This site on an Enterobacter ead/Ea22-like family protein poses a mixed chemical problem. Its mostly helical surface interleaves greasy side chains with charged ones, so a binder must cover hydrocarbon without burying charges that have no partner.

Target sequence: MSNIDKRALREAAEKAITDDHTQDEWFHYLRLSTPGTVLALLDELEAKDKQIGDLKATAAHSNAGWKEAHEQEARAEAAEKRIAELQAPAPELKMAHLINKFYERYPLAEFKSDTERSAALGYFMAGAELQCFGEFINYAELMGDE

Starting minibinder: SEERLEELEEELEDLESRIRMLENMIKMLRKAYLKAQKNGSSSEKIQMLARMLEELIEVRQYYREEYEETLEEYEEVKEEIEESN

Here is the predicted structure of the unmutated complex.
């Protein structure tokens, strides 16, 4: 196929196709456009069509791989976000809020005395300290042996 | 009106109870905080005591404000009753 002079063949065909071509122009075209030359051009066209098809398939495969990688990255980002949400500290529990809820739930009238409610709050505070700080406050240790 | 006065008296008594308990806890925590500093307790322990002290002071201030508002209403209702009698 590399031996076909496509420019010369085109020029010869353009001259031979006119109504006023000379006999020499016609024979020149016929000499260049042998059955072997026509078949070689058709073979070259078929080879190029196959090459275009192969390139399109490669491009489509590469696009699918890129799309899959992007989708996996999106899934990884979503999973990281869910892990961060699960590992985020709970909304900060405020001791003030817990004490307000204690007094809202346990009005003074429900107790025999102010001393009884104060003792109940004392036990509630131990739980609130654990929830808010992760440990109990050891007042005896901090105050010494007083 | 007299029923309202009784309700306000109960609210004032409840608020006084809350404030008194918070004052006792704040007093104890101030002593613990100062002693922890003097004894060289960990920075983490000192910050925990400071945070708890801050929270108790916040709640006490909230109830002191509620007490003052309730007392003001109590005095208004009491004056209305006295003027009607």
């Amino acid at each position: 196929m590399s031996n076909i002079d496509k420019r010369a063949l085109r020029e010869a065909a353009e001259k031979a196709i006119t109504d006023d071509h000379t006999q020499d122009e016609w024979f020149h075209y016929l000499r260049l456009s042998t059955p072997g030359t026509v078949l070689a051009l058709l073979d070259e066209l078929e080879a190029k069509d196959k090459q275009i098809g192969d390139l399109k398939a490669t491009a489509a495969h590469s696009n699918a791989g890129w799309k899959e990688a992007h989708e996996q990255e999106a899934r990884a980002e979503a999973a990281e976000k869910r892990i961060a949400e699960l590992q985020a500290p709970a909304p900060e529990l405020k001791m003030a809020h817990l004490i307000n809820k204690f007094y809202e739930r346990y009005p003074l009238a429900e107790f025999k005395s102010d001393t009884e409610r104060s003792a109940a709050l004392g036990y509630f505070m131990a739980g609130a300290e654990l929830q808010c700080f992760g440990e109990f406050i050891n007042y005896a240790e901090l105050m010494g042996d007083e | 009106s007299e029923e309202r006065l009784e309700e306000l008296e109960e609210e004032l008594e409840d608020l006084e109870s809350r404030i008194r308990m918070l004052e006792n806890m704040i007093k104890m925590l101030r002593k613990a905080y100062l002693k922890a500093q003097k004894n060289g307790s960990s920075s983490e322990k000192i910050q925990m005591l400071a945070r708890m002290l801050e929270e108790l002071i916040e709640v006490r201030q909230y109830y002191r404000e509620e007490y003052e508002e309730t007392l003001e209403e109590y005095e208004e209702v009491k004056e209305e009753i006295e003027e009607s009698n």

No experimental measurements enter here: all structures and binding effects are computed predictions. Each trial makes swaps in the incumbent, the best binder so far. The binder has 85 residues and meets the site with two helices; residues numbered above 90 belong to the target.

Trial 1. What do D14N and L56M do to the starting design?

Prediction: Computed binding drops sharply, and no reliable complex emerges. Binder D14 forms a salt bridge with target R117 and a hydrogen bond to the L108 backbone, whereas L56 only grazes I99. Losing the charge is the likelier cause.

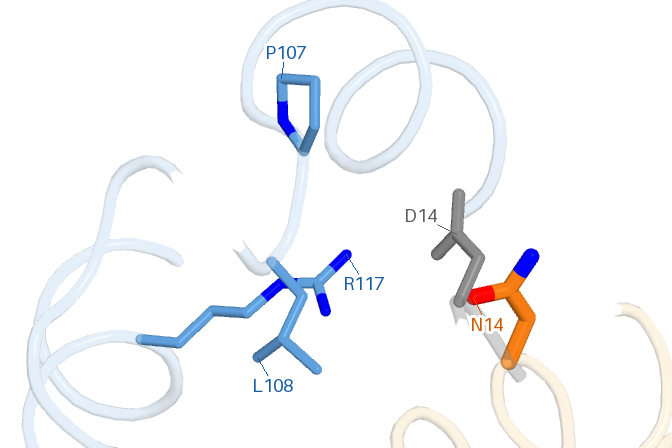
D14N beside target P107, L108 and R117, with the old side chain gray, the new one orange and target residues blue. In every panel, a dashed line is a polar contact in that particular model; the text goes by what most predictions agree on, which may be fewer bonds.

Trial 2. How do M21Q and R51T fare?

Prediction: Predicted affinity is higher. M21 lay against target S118 and L121; glutamine keeps S118 and hydrogen-bonds to Y103 and D114, suggesting that this spot suits a polar group. T51 gives up a salt bridge to E92 but still touches F133. Both swaps enter the incumbent.

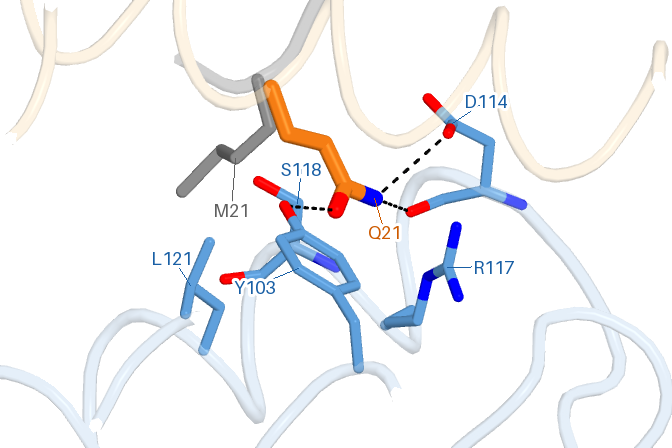
M21Q among target Y103, D114, R117, S118 and L121.

Trial 3. What follows from E13G, Q21K, L49I and E55N?

Prediction: The variant underperforms in silico. K21 rests on target S118 and L121 without glutamine's hydrogen bonds, and I49 loses I137. N55 preserves the hydrogen bond to the A96 backbone, so the cost probably lies elsewhere.

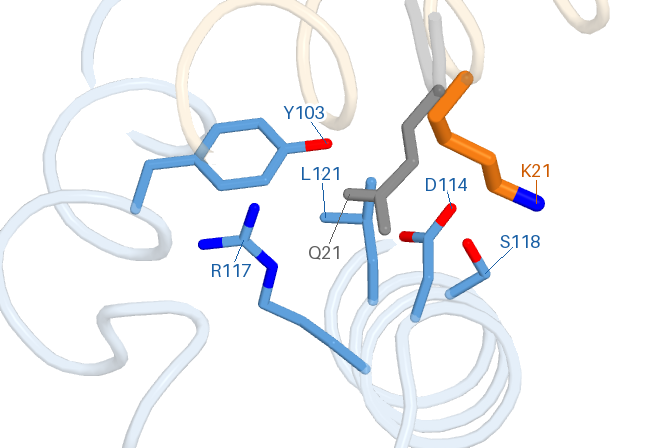
Q21K with target Y103, D114, R117, S118 and L121.

Trial 4. What about K35M with L49N?

Prediction: The pair is expected to reduce affinity. Methionine cannot donate lysine's hydrogen bond to the target M143 backbone, and polar N49 largely abandons the greasy contact with I137 and L142. Either loss could matter.

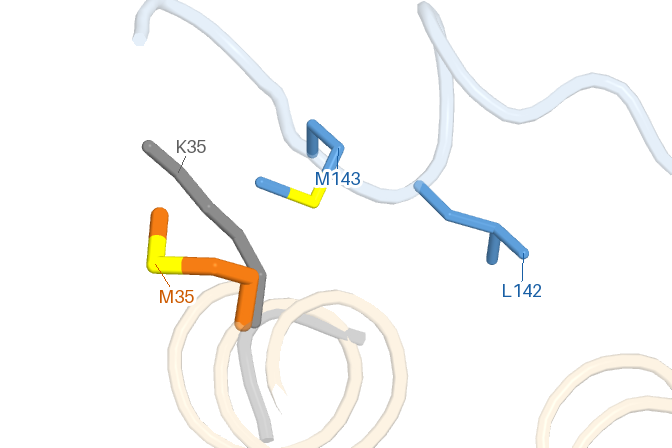
K35M near target L142 and M143, with the old binder overlaid on the new pose.

Trial 5. How do L49I and E68M, both in helix 2, compare?

Prediction: Computed binding is essentially unchanged, and the incumbent stays. I49 merely brushes target I137 and L142, while position 68 has no lasting contact either way. A looser hydrophobic fit at 49 seems tolerable.

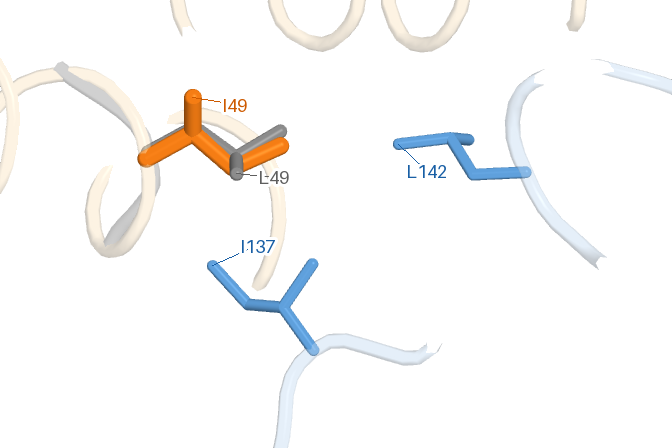
L49I beside target I137 and L142.

Trial 6. What happens with S17M, L22R, E55K and V59Y?

Prediction: This variant is predicted to bind far worse and cannot be placed reliably. Methionine lacks the hydroxyl that lets S17 bond to target D114 and R117. Position 55 reverses charge beside M95 and A96, and tyrosine may crowd A96, but no cause is isolated.

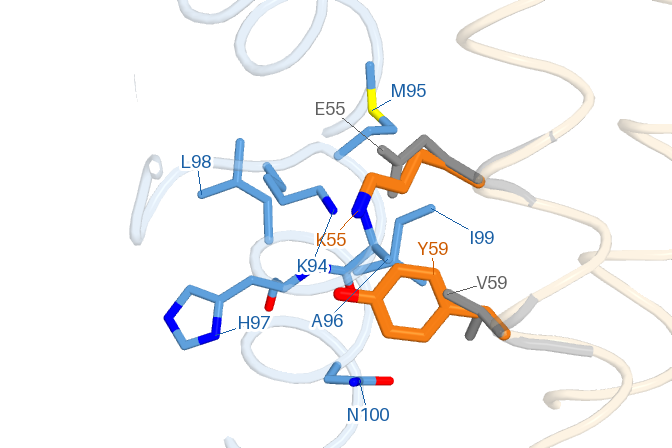
E55K and V59Y along target K94 to N100, with the variant overlaid on the earlier pose.

Trial 7. Where do E13Q, S17Y, R20K and Y63H lead?

Prediction: Predicted affinity is lower. Y17 touches target L108 and D114 without serine's hydrogen bonds, and K20 drops the salt bridge to D114. H63 stays against Y103 but loses the bond to N100. Polar pairing thins on both helices.

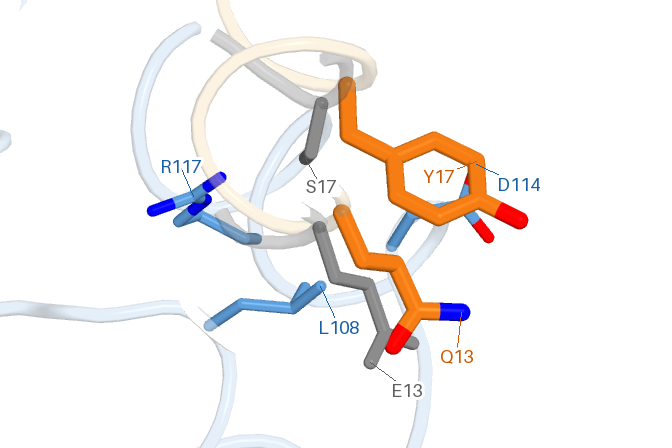
S17Y and E13Q near target L108, D114 and R117.

Trial 8. What is the effect of L22F and K35R?

Prediction: Computed binding falls steeply, with no trustworthy arrangement. L22 only skims target I99 and Y103, while K35 bonds to the M143 backbone. Larger side chains may fit poorly, though the contacts cannot show that.

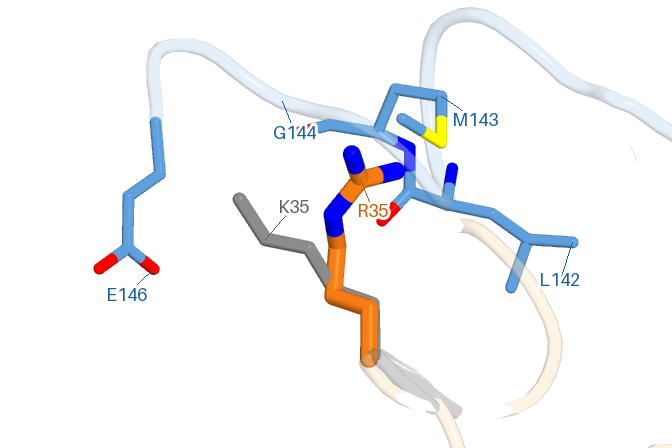
K35R near target L142, M143, G144 and E146, with the variant overlaid on the earlier pose.

Trial 9. How does S17Y do alongside M28L?

Prediction: It underperforms badly in silico. L28 touches target Y139, as methionine did. Y17 finds hydrogen bonds to S118 and the D114 backbone, yet, as in trial 7, binder Q21 releases D114 and D14 loses its backbone bond to R117. The ring probably disrupts its neighbors.

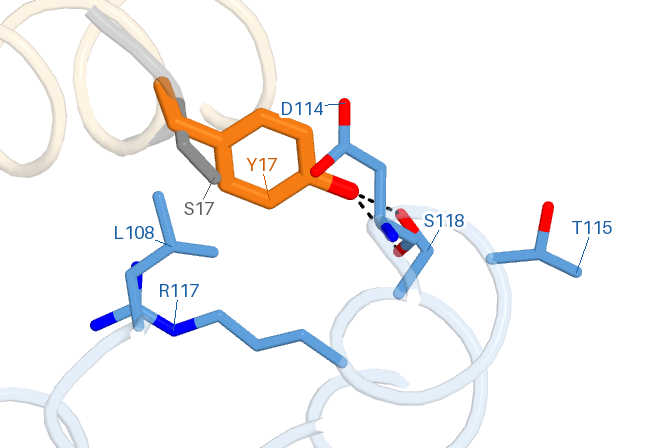
S17Y among target L108, D114, T115, R117 and S118.

Trial 10. What comes of D14H, M52L, E55L and Y63Q?

Prediction: Predicted affinity is much lower, and the binding geometry is uncertain. The swaps remove the acid facing target R117, the flexible methionine spanning M95, E129, F133 and I137, and the ring against Y103. Any could contribute.

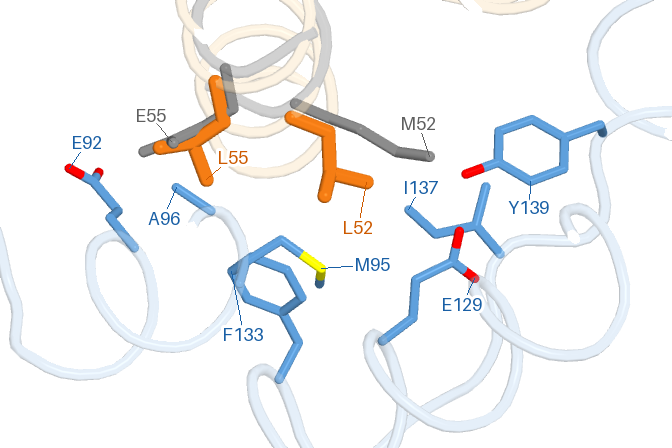
M52L and E55L with target E92, M95, A96, E129, F133, I137 and Y139.

Trial 11. What do E16K, N39R, E55A and E58I bring?

Prediction: Together they are expected to enhance affinity. A55 loses the hydrogen bond to the target A96 backbone but nestles against E92, M95 and A96, and I58 firms up a faint contact with A96. Shedding acids near E92 plausibly eases repulsion. K16 makes no lasting contact, and R39 only brushes E141 through G144. All four join the incumbent.

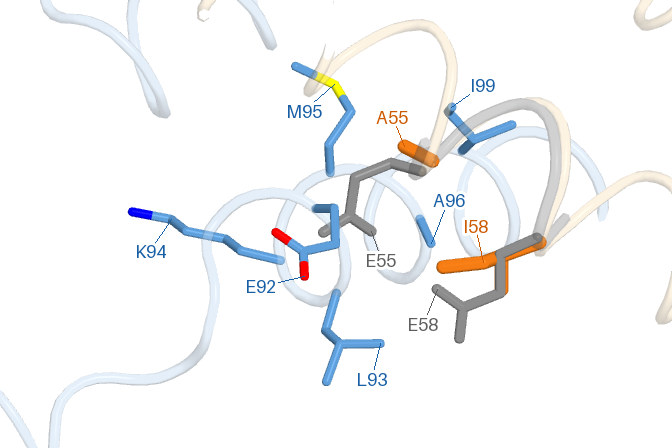
E55A and E58I facing target E92 to A96 and I99.

Trial 12. How do Q21H, L22A, M25F and E68M perform?

Prediction: Predicted affinity holds about level, so the incumbent remains. H21 hydrogen-bonds to target Y103 and D114 much as glutamine does, and F25 covers L121 and M125 like methionine. A22 lets go of Y103, and M68 stays clear of the target. Preserved roles may explain the tie.

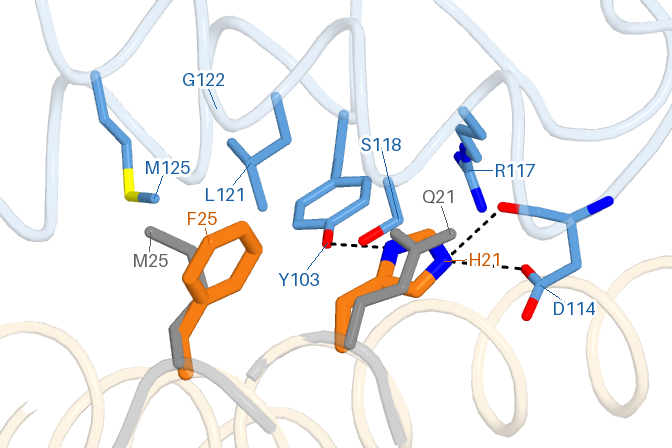
Q21H and M25F with target Y103, D114, R117, S118, L121, G122 and M125.

Trial 13. What results from D14E and L22F?

Prediction: Computed binding goes down sharply. E14 keeps the salt bridge to target R117 and the L108 hydrogen bond, but loses the snug L108 contact and the backbone bond to R117. F22 gains I99, while binder R18 and Q21 lose bonds to the target backbone. Extra bulk at either position may strain this network.

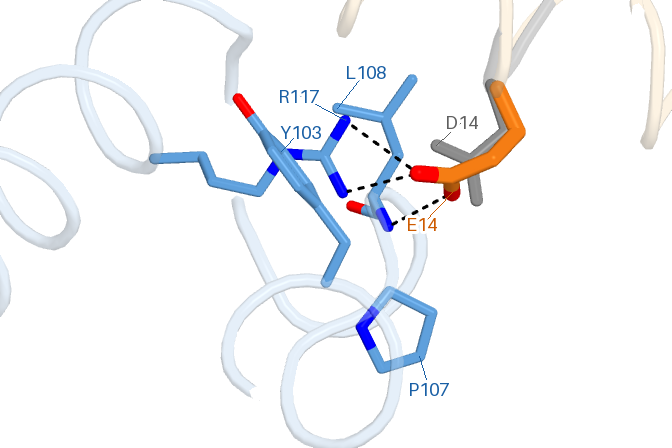
D14E near target Y103, P107, L108 and R117, with the old binder overlaid on the new pose.

Trial 14. What about R18F with K35R?

Prediction: The pair is predicted to bind worse. F18 removes a positive charge near target R117 but forfeits the hydrogen bond to the Y103 backbone, and binder D14 loses hold of L108. R35 keeps M143 but not the salt bridge to E146. These losses apparently outweigh any relief from repulsion.

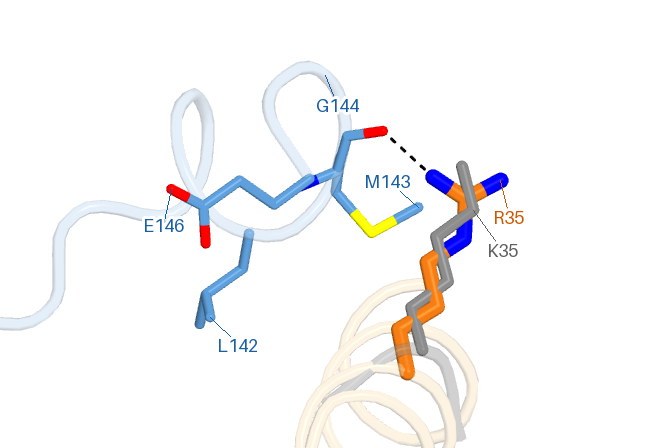
K35R beside target L142, M143, G144 and E146.

Trial 15. How do S17G, R20Q, Q21E and K45R fare?

Prediction: They are expected to reduce affinity. The binder shifts, and although E21 gains a salt bridge to target R117, positions 17, 20 and 21 all lose their bonds to D114. R45 also drops the salt bridge to E141. One new ion pair seems insufficient compensation.

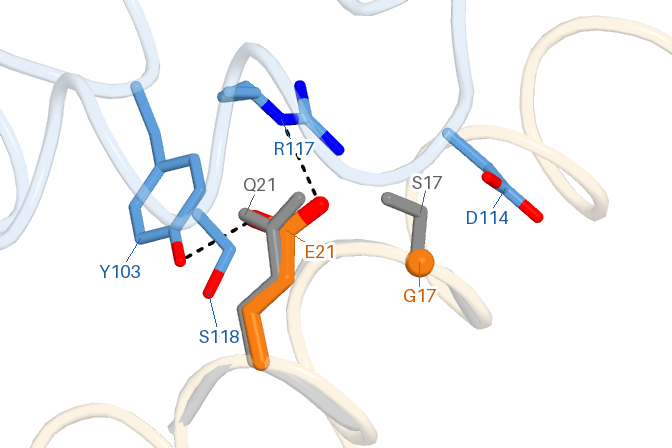
Q21E and S17G near target Y103, D114, R117 and S118, with the old binder overlaid on the new pose.

Trial 16. What follows from S17M, L22K, R39M and M48F?

Prediction: The variant underperforms heavily in silico, yielding no dependable complex. Position 17 again loses its hydroxyl, a charge replaces the leucine against target Y103, and a rigid ring replaces the methionine fitted to F133, E135 and I137. Their shares cannot be separated.

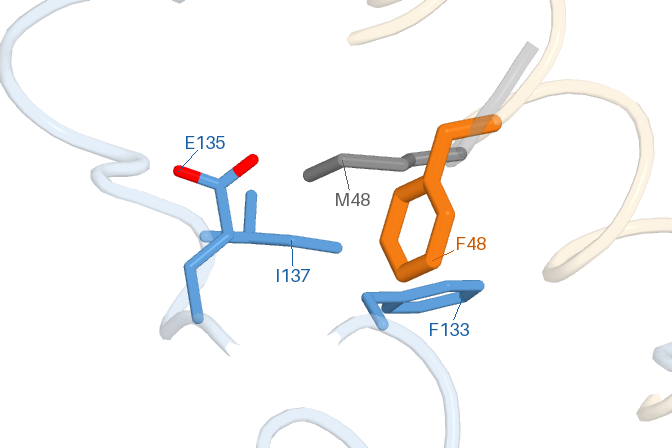
M48F by target F133, E135 and I137, with the variant overlaid on the earlier pose.

Trial 17. What do D14T, L29I, K31H and I58L do?

Prediction: Predicted affinity is far lower. I29 keeps target Y139, H31 remains marginal and L58 loosens from A96. The likeliest cause is T14, which makes none of aspartate's contacts with L108 and R117.

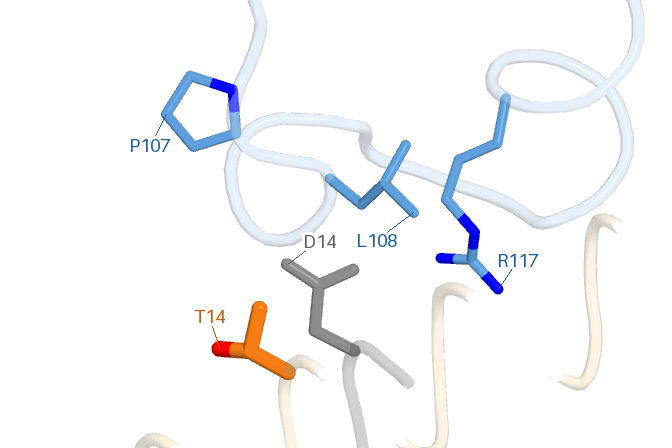
D14T with target P107, L108 and R117.

Trial 18. What happens with E13R, L29I, A32D and I58L?

Prediction: This variant is predicted to bind much worse, with no credible placement. A32 sits against target M143, where aspartate would put a charge beside a greasy side chain. That is a plausible cause, though I29 and L58 also featured in the previous loss.

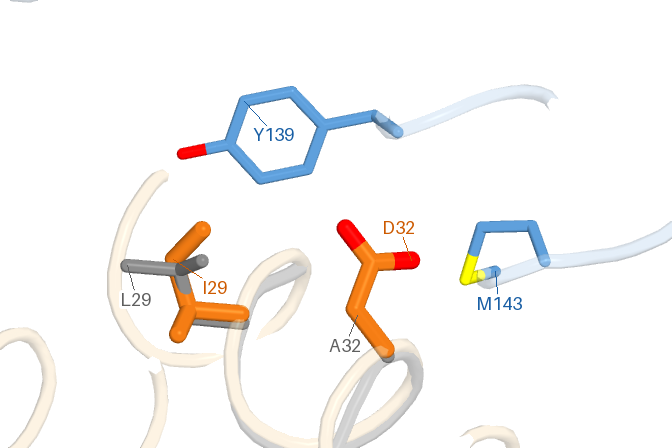
A32D and L29I near target Y139 and M143, with the variant overlaid on the earlier pose.

Trial 19. How do L49K and Y63K compare?

Prediction: Computed binding goes down. K49 only skirts target I137, N138 and E141, losing leucine's hold on I137 and L142. K63 still bonds to N100 but no longer covers Y103. Lost nonpolar contact probably explains the decline.

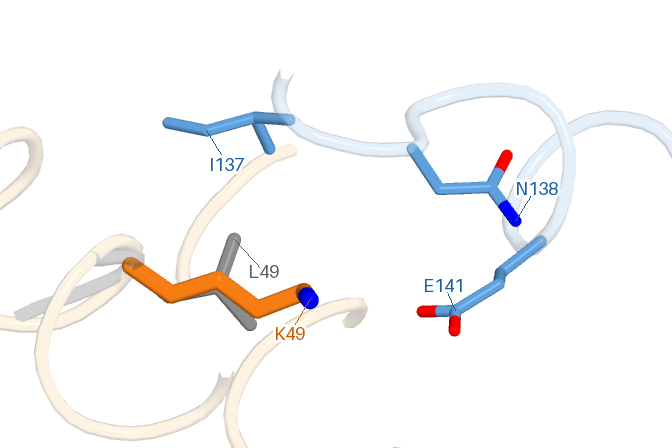
L49K near target I137, N138 and E141, with the old binder overlaid on the new pose.

The best design comes from trial 11 and carries E16K, M21Q, N39R, R51T, E55A and E58I. It is predicted to bind far better than the start, with a confidently modelled interface.

Final sequence: SEERLEELEEELEDLKSRIRQLENMIKMLRKAYLKAQKRGSSSEKIQMLATMLEALIIVRQYYREEYEETLEEYEEVKEEIEESN

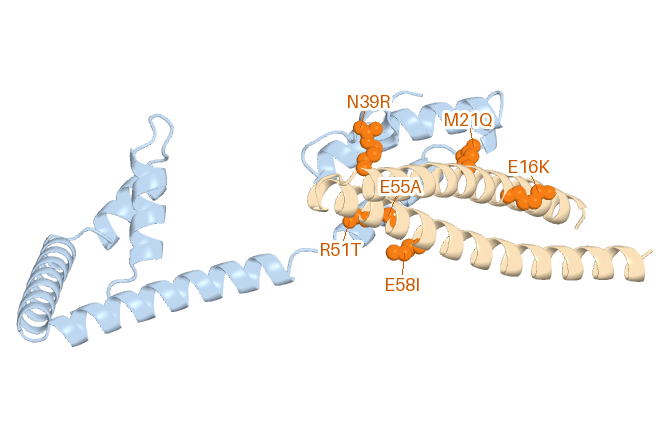
The final complex, with the target pale blue, the binder pale orange and side chains changed from the start as orange spheres.

Because swaps came in groups, the lessons for single positions are inferences. On helix 1, the predictions favor a closely fitted polar network facing target Y103, L108, D114 and R117: aspartate at 14, serine at 17, arginines at 18 and 20, and glutamine or perhaps histidine at 21. Farther along, they favor a hydrophobe at 25 over L121 and M125, alanine at 32 against M143, and lysine at 35 reaching M143 and E146.

On helix 2, they favor lysine at 45 opposite E141, nonpolar residues at 48, 49 and 52 over the F133, I137 and L142 patch, uncharged ones at 51, 55 and 58 near E92 and A96, and tyrosine at 63 for N100 and Y103. They argue against replacing D14, even with glutamate, adding bulk at 17 or 22, and placing charge at 21, 32 or 49.